Scientist: The target is the ribonuclease VapC from Emticicia: MVLLDTNVIIGYIRKDVSCPPERFISIITVGELKAFSIKSKWGAEKRLRLNKYLQTLQVLDIDEKISDIYAEIDAFSQGLHPEKKLTISSRNMGKNDLWIAATAYFFDIPLQTTDNDFDHLTEFGLKLDKASL

The starting nanobody is: QVQLVESGGGLVQPGGSLRLSCAASRSFDDDSYLGWYRQAPGKERESVASHFVTGIILYADSVKGRFTISRDNAKNTVYLQMNSLKPEDTAVYYCTTKEILEKHKSWGQGTQVTVSS

Co-folded model of the target and the binder:
């Protein structure tokens, strides 16, 4: 079971390949994909691929309990958490990345990403899968 | 520190059914999910089924349509109904739970399921 980051799904769509089984996306990623398709002026073929992926992947929504994890991850990342110490340089994560990380942590599944912006969260207990397509 | 006690394991023929139970020493109110993992000899422990506090249920593809997770909050108990059992389902089955903000899972002692002809 793996949660896919936005860039990983864009890669699947561009290459027109099937996702492996047991793959999930955040509702935040759904919004990012739709915005990307509009800004990139995707034609009918890529829009149909996007719709197929959105209907076949299980979308994981956010809720109040995930917002607690969001707050913990944000405070931890900035080096401001009173109890959980970050041992490397602090950082200000993007808000969408905070939600995506909190979702993966809540469902206790690895986040598949090519982005280094999540690397410090392994100290928090986030599982990462850095494999590319 | 929650205590989890599994029961209902045993020996069964291929195509048979078993129902596992896991009794917890406390309510699940602070947990993000309740789940079942399994470990076959020489393999890593793998997720089988998870029941999240949001109502979402996740199954491993290898057990979809054959296994059903359910919970009884009044009894602090989670169940795994296993139907159409295969030799490949032979493993020690562990009950697990995780508090929303905790890094580590709590584990039961495990119950053996053996599927053999």
């Amino acid at each position: 079971m793996v949660l896919l980051d936005t860039n990983v799904i864009i890669g699947y769509i561009r290459k027109d390949v099937s996702c492996p089984p047991e793959r999930f996306i955040s509702i935040i990623t759904v919004g990012e994909l739709k915005a990307f398709s509009i800004k990139s002026k995707w034609g009918a073929e890529k829009r149909l691929r996007l719709n197929k992926y959105l209907q076949t992947l299980q979308v994981l929504d956010i809720d109040e309990k995930i917002s607690d994890i969001y707050a913990e991850i944000d405070a931890f990342s900035q080096g401001l958490h009173p109890e959980k110490k970050l041992t490397i340089s602090s950082r200000n994560m993007g808000k969408n990345d905070l939600w995506i990380a909190a979702t993966a942590y809540f469902f206790d599944i690895p986040l598949q990403t090519t982005d280094n912006d999540f690397d410090h969260l392994t100290e928090f207990g986030l599982k990462l899968d850095k494999a590319s397509l | 520190q929650v205590q989890l006690v599994e029961s209902g394991g045993g020996l069964v023929q291929p195509g048979g059914s078993l129902r596992l139970s896991c009794a917890a020493s406390r309510s699940f109110d602070d947990d993000s999910y309740l789940g079942w993992y399994r470990q076959a000899p020489g393999k890593e422990r793998e997720s089988v089924a998870s029941h999240f506090v949001t109502g979402i249920i996740l199954y491993a593809d290898s057990v979809k349509g054959r296994f059903t997770i359910s919970r009884d909050n009044a009894k602090n108990t989670v169940y795994l109904q296993m139907n159409s059992l295969k030799p490949e389902d032979t493993a020690v089955y562990y009950c697990t739970t995780k508090e929303i903000l905790e890094k580590h899972k709590s584990w039961g002692q495990g119950t053996q399921v053996t599927v053999s002809s």

Colleague: The structures and binding effects here may be plausible, but all are computed, not measured.

Scientist: Numbering the nanobody sequentially, how is the favorability of binding affected by Ile100→Tyr/Lys105→Arg in CDR3?

Colleague: It is predicted to rise greatly, making this the reference. Tyr100 keeps isoleucine's contacts with the target's Lys65 and Ile69, reaches Phe106 and hydrogen-bonds to Asp68, which suits a ring tipped with a hydroxyl. Arg105 keeps the salt bridge to the target's Asp108 and adds a hydrogen bond to its backbone. The nanobody also shifts, forming new CDR1 bonds, so neither change can take sole credit.

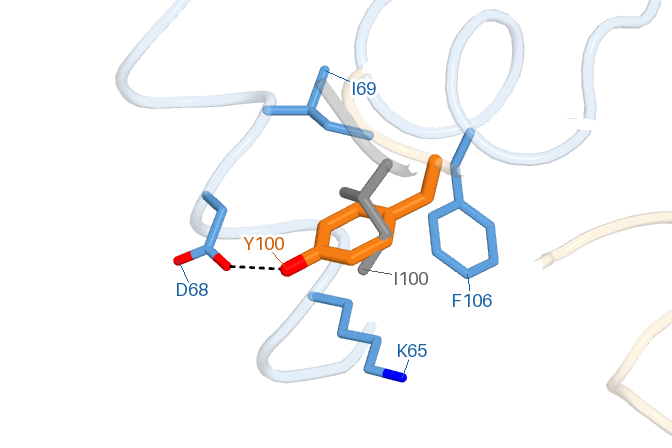
Ile100→Tyr beside the target's Lys65, Asp68, Ile69 and Phe106, with the old side chain gray, the new one orange and target residues blue. Only one of the repeated predictions is pictured each time, with dashes for its possible hydrogen bonds; the text counts only contacts that most of the models share.

Scientist: True or false: Lys98→Arg in CDR3 would cost some binding.

Colleague: True, binding is predicted to weaken, so we keep lysine. Like lysine, arginine bonds to the backbone of the target's Tyr105, and it adds a bond to Phe106's backbone and a salt bridge to Asp108. But the nanobody's Asp30 loses its salt bridge to the target's Lys65, and its Phe52 loses packing. Those losses may outweigh the gains.

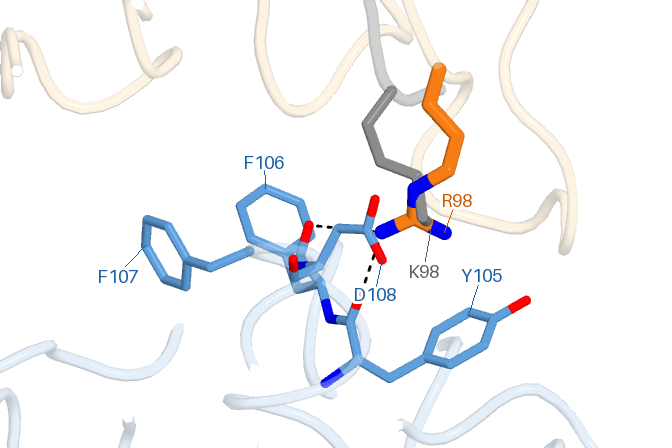
Lys98→Arg near the target's Tyr105, Phe106, Phe107 and Asp108.

Scientist: If we make Asp29→Pro/Ile56→Ser/Arg105→Lys, do we lose affinity?

Colleague: Yes, predicted affinity falls sharply, and the reference stands. No reliable bound arrangement emerges, so we know only the old contacts. Asp29 in CDR1 makes a backbone hydrogen bond to the target's Lys65, Ile56 in CDR2 rests against its Phe24 and Gln58, and Arg105 holds its Asp108. Proline restricts the backbone, serine offers little packing surface and lysine has fewer hydrogen-bond donors; any could contribute.

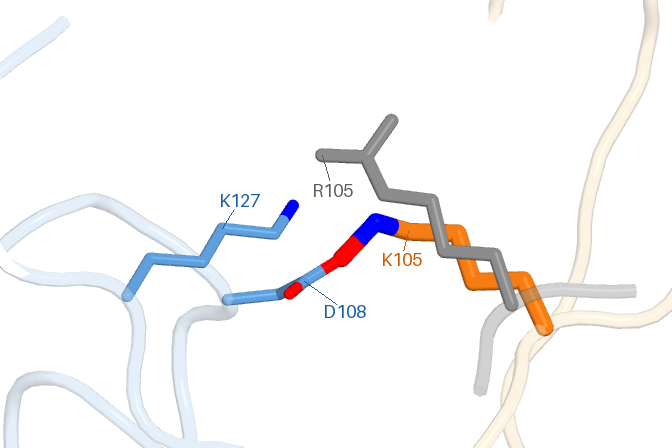
Arg105→Lys with the target's Asp108 and Lys127.

Scientist: What's the binding verdict on Lys103→Gln in CDR3?

Colleague: Unfavorable: weaker predicted binding, so lysine stays. Glutamine preserves the backbone bond to the target's Tyr105 and the packing against Phe124 and Gly125, but loses the hydrogen bond to Glu123's backbone. Lysine's reach and positive charge may suit this spot better.

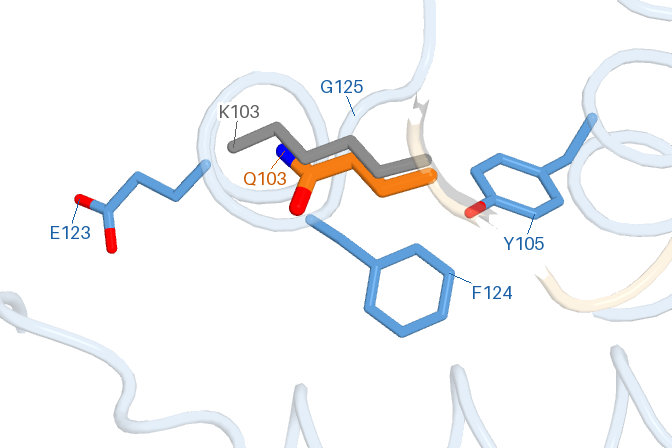
Lys103→Gln beside the target's Tyr105, Glu123, Phe124 and Gly125.

Scientist: How does binding respond to Glu102→Ser/His104→Asp, also in CDR3?

Colleague: It is essentially unaffected in the prediction, and we keep the reference. Position 102 bonds to the target's Tyr105 through its backbone, which serine does too, and position 104 has no lasting contact either way. The nanobody's Lys103 trades its contacts with the target's Glu123 and Phe124 for packing on Tyr105, so the lost Glu123 bond may not fully explain the previous step.

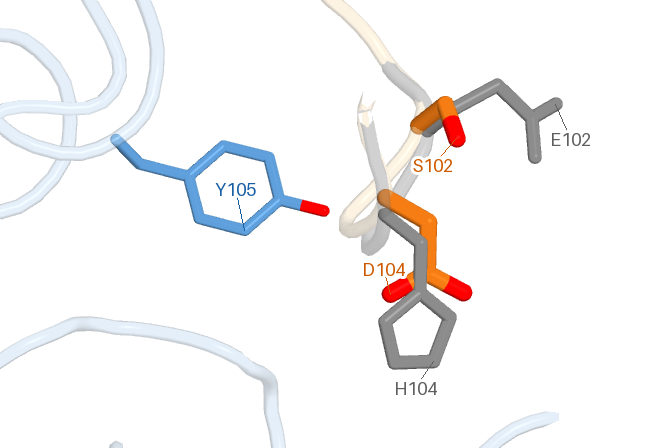
Glu102→Ser/His104→Asp with the target's Tyr105.

Scientist: True or false: Leu101→Thr/Lys103→Arg would give up some binding.

Colleague: True, a large loss is predicted, and neither is kept. Leu101 in CDR3 grazes the target's Asp68, Ile69, Glu72, Lys84 and Tyr105, whereas the smaller threonine brushes only Tyr105. Arg103 still bonds to the target's Glu123 backbone but loses the Tyr105 backbone bond and the Phe124 contact. Preserving the charge is not enough here, though either change could be responsible.

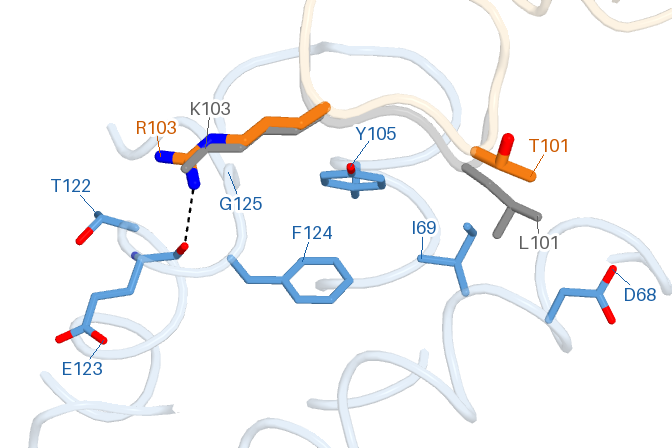
Leu101→Thr/Lys103→Arg near the target's Asp68, Ile69, Tyr105 and the stretch from Thr122 to Gly125.

Scientist: Do we lose affinity with Ser32→Ala/Leu58→Tyr?

Colleague: Yes, predicted affinity drops steeply, so the reference holds. Ser32 in CDR1 hydrogen-bonds to the backbone of the target's Phe106, and alanine lacks the hydroxyl for that. Leu58 in CDR2 lies against the target's Met1, Glu22 and Phe24, where tyrosine might be too bulky. Without a dependable model of this complex, both explanations are guesses.

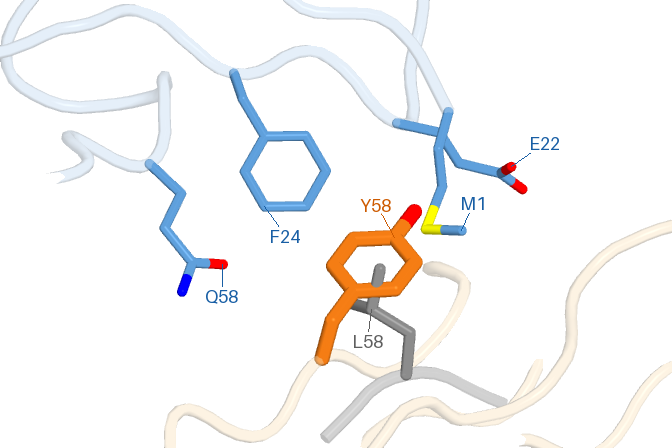
Leu58→Tyr beside the target's Met1, Glu22, Phe24 and Gln58.

Scientist: What's the verdict on Ser50→Ala/Leu58→Val in CDR2?

Colleague: Indifferent: no real change in predicted binding, and the reference stays. Ala50 packs against the target's Met1, which serine only skims. Val58 still meets the target's Met1 and Glu22, but both it and the nanobody's Phe52 lose touch with Phe24. The gain and losses may cancel, or this patch may simply tolerate smaller aliphatic side chains.

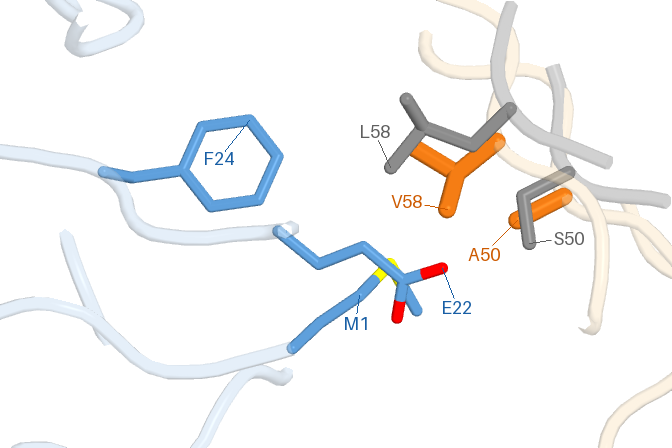
Ser50→Ala/Leu58→Val near the target's Met1, Glu22 and Phe24.

Scientist: What happens to the favorability of binding with Ile56→Ser/Lys98→His?

Colleague: It goes far down in the prediction, so both are discarded. No convincing placement is found. Serine could forfeit Ile56's packing against the target's Phe24 and Gln58, while histidine, shorter and mostly neutral, may miss Lys98's contacts with the target's Tyr105 and Asp108. Ser56 has now appeared in two large predicted losses, but never alone, so it is only a suspect.

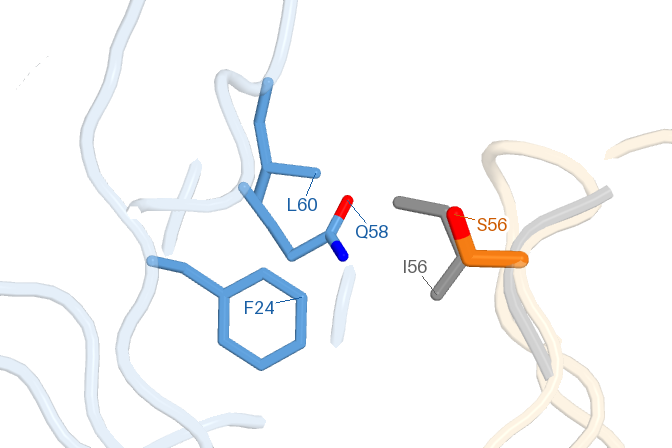
Ile56→Ser, laid onto the reference's pose, with the target's Phe24, Gln58 and Leu60.

Scientist: True or false: Leu101→Phe would cost binding.

Colleague: True, some binding is predicted to go, and leucine remains. Phenylalanine only brushes the target's Ile69, Lys84 and Tyr105, and loses leucine's light touches on Asp68 and Glu72. The rigid ring may fit less well, though such faint contacts explain little.

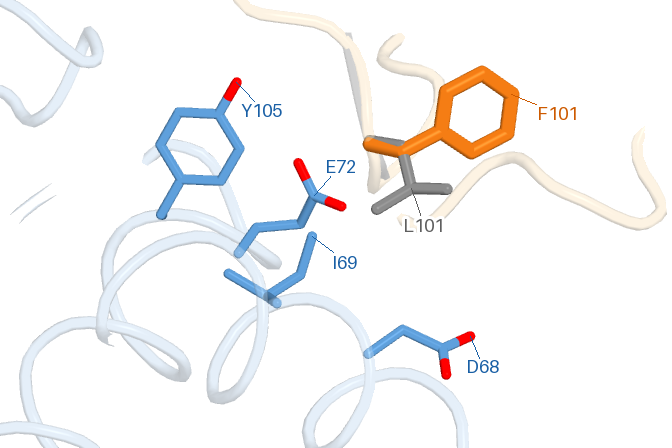
Leu101→Phe near the target's Asp68, Ile69, Glu72 and Tyr105.

Scientist: If we make Tyr33→Asn/Ile56→Thr/Lys98→Arg, does affinity fall?

Colleague: No, we gain predicted affinity, and this becomes the reference. In CDR1, Tyr33 hardly reaches the target's Phe107, whereas the compact amide of Asn33 bonds to Phe106's backbone. Arg98 bonds to that backbone too, as well as Tyr105's. Thr56 packs against the target's Phe107 instead of Phe24 and Gln58. The nanobody shifts: its Asp29, Asp30 and Ser32 lose their bonds, while its Asp31 pairs with the target's Lys65, and its Phe52 and Val53 gain packing. Arg98 alone was unfavorable, so its value seems to depend on the accompanying changes.

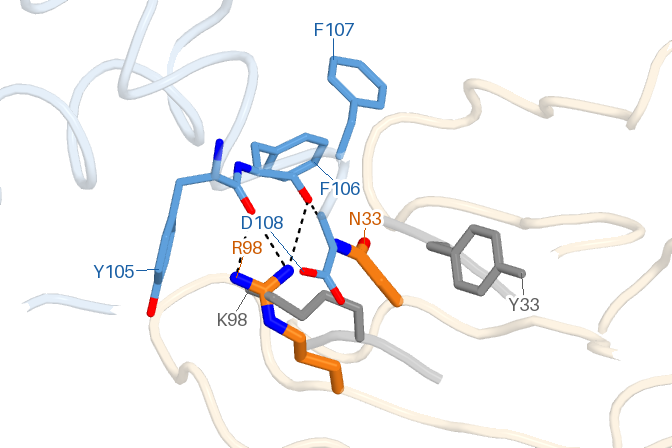
Tyr33→Asn/Lys98→Arg beside the target's Tyr105, Phe106, Phe107 and Asp108.

Scientist: What's the binding verdict on Phe52→Val/Val53→Ala/Tyr100→Leu?

Colleague: Strongly unfavorable: much weaker predicted binding, so none is adopted. The variant has no trustworthy docked position. In the reference, all three residues touch the target's Phe106; Phe52 in CDR2 also covers Phe107, and Val53 and Tyr100 meet Lys65. Shrinking them together probably strips away hydrophobic packing, and leucine cannot supply the hydrogen bond to the target's Asp68.

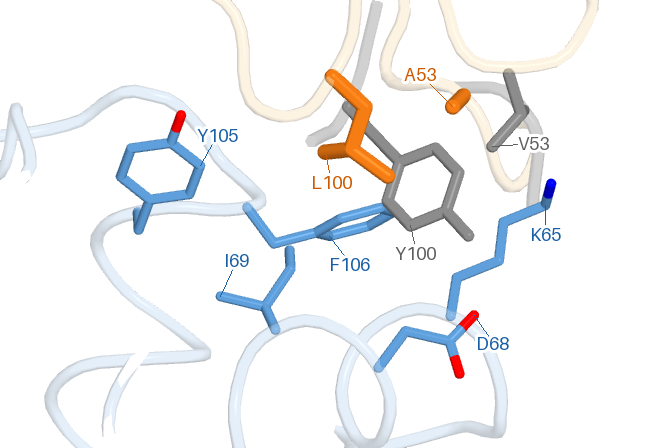
Val53→Ala/Tyr100→Leu near the target's Lys65, Asp68, Ile69, Tyr105 and Phe106.

Scientist: How is binding affected by Tyr100→His alone?

Colleague: It is predicted to go down, so tyrosine stays. Histidine retains the hydrogen bond to the target's Asp68 and the contacts with Lys65 and Phe106, but no longer packs against Asp68 or Ile69. The nanobody's Asn33 also swaps its bond to the target's Phe106 for simple packing. This suggests that tyrosine's larger ring matters alongside its hydroxyl.

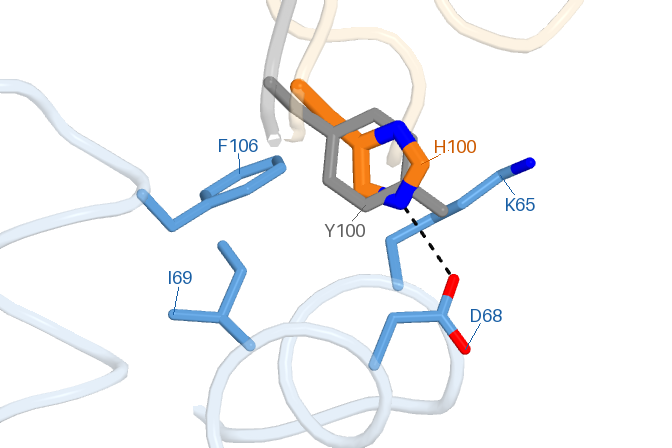
Tyr100→His beside the target's Lys65, Asp68, Ile69 and Phe106.

Scientist: True or false: Asp31→Glu in CDR1 would weaken binding.

Colleague: False; predicted binding is about the same, and the reference is unchanged. Aspartate forms a salt bridge with the target's Lys65, while the longer glutamate only just touches it. That bridge seems to contribute little, as is common for charge pairs exposed to water.

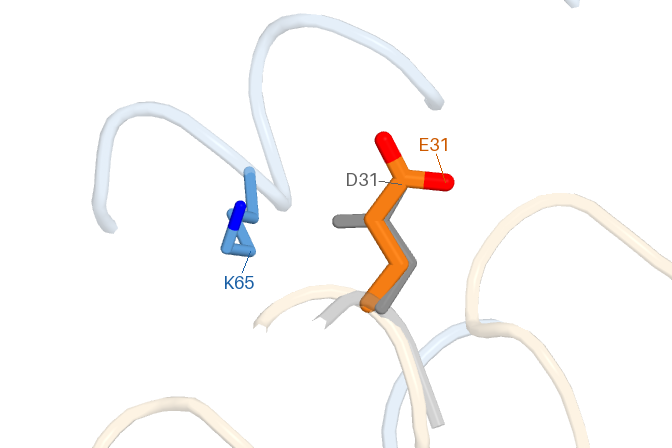
Asp31→Glu with the target's Lys65.

Scientist: Do we lose affinity with Thr54→Asn in CDR2?

Colleague: No, affinity is predicted to rise, and this becomes the reference. Threonine packs against the target's Lys65 and Phe106. Asparagine gives up Lys65 but keeps Phe106, and it both touches and hydrogen-bonds to Asp63. Its amide reaches farther than threonine's hydroxyl, so the new bond is a likely source of the gain.

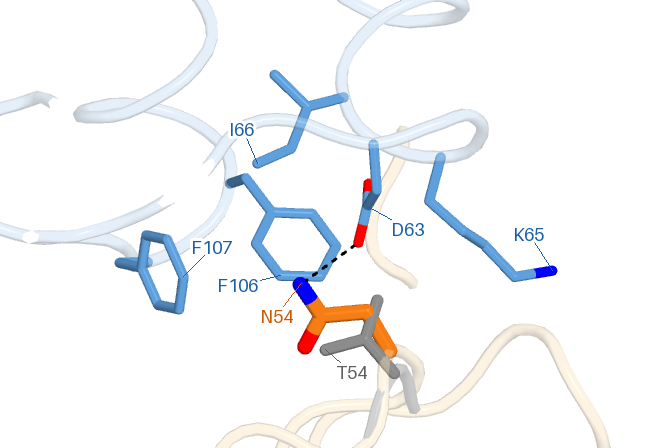
Thr54→Asn near the target's Asp63, Lys65, Ile66, Phe106 and Phe107.

Scientist: Which design comes out best overall?

Colleague: That one, carrying Tyr33→Asn/Thr54→Asn/Ile56→Thr/Lys98→Arg/Ile100→Tyr/Lys105→Arg. It is predicted to bind far better than the starting nanobody, with a confidently modelled interface.

Its sequence is: QVQLVESGGGLVQPGGSLRLSCAASRSFDDDSNLGWYRQAPGKERESVASHFVNGTILYADSVKGRFTISRDNAKNTVYLQMNSLKPEDTAVYYCTTREYLEKHRSWGQGTQVTVSS

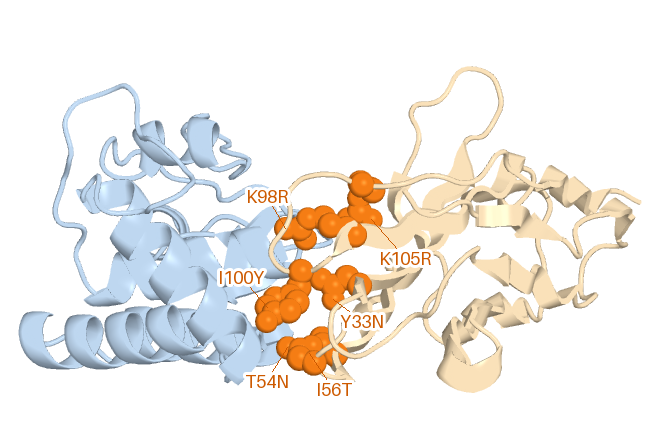
The whole final complex, with the target pale blue, the nanobody pale orange and side chains that differ from the start as orange spheres.

Scientist: So what does this target want from a binder?

Colleague: The predictions favor covering its Phe106 and Phe107 while hydrogen-bonding to the backbone and acidic side chains nearby. On the nanobody, that means aromatic Phe52 and aliphatic Val53 for packing, and Tyr100 for a large ring that also bonds to the target's Asp68. Nanobody position 54 favors an amide reaching the target's Asp63. Asn33 and Arg98 bond to the target's backbone around Phe106, but are supported only as a set with Thr56. The nanobody's Arg105 pairs with the target's Asp108, while Leu101 and Lys103 hold CDR3 against the target's Tyr105.

The predictions disfavor the nanobody changes Tyr100→His, Leu101→Phe and Lys103→Gln, as well as Lys98→Arg on its own. Shrinking positions 52, 53 and 100 together also looks costly, and serine at 56 deserves caution. Nanobody positions 31, 50, 102 and 104 appear more forgiving, at least of the changes tried.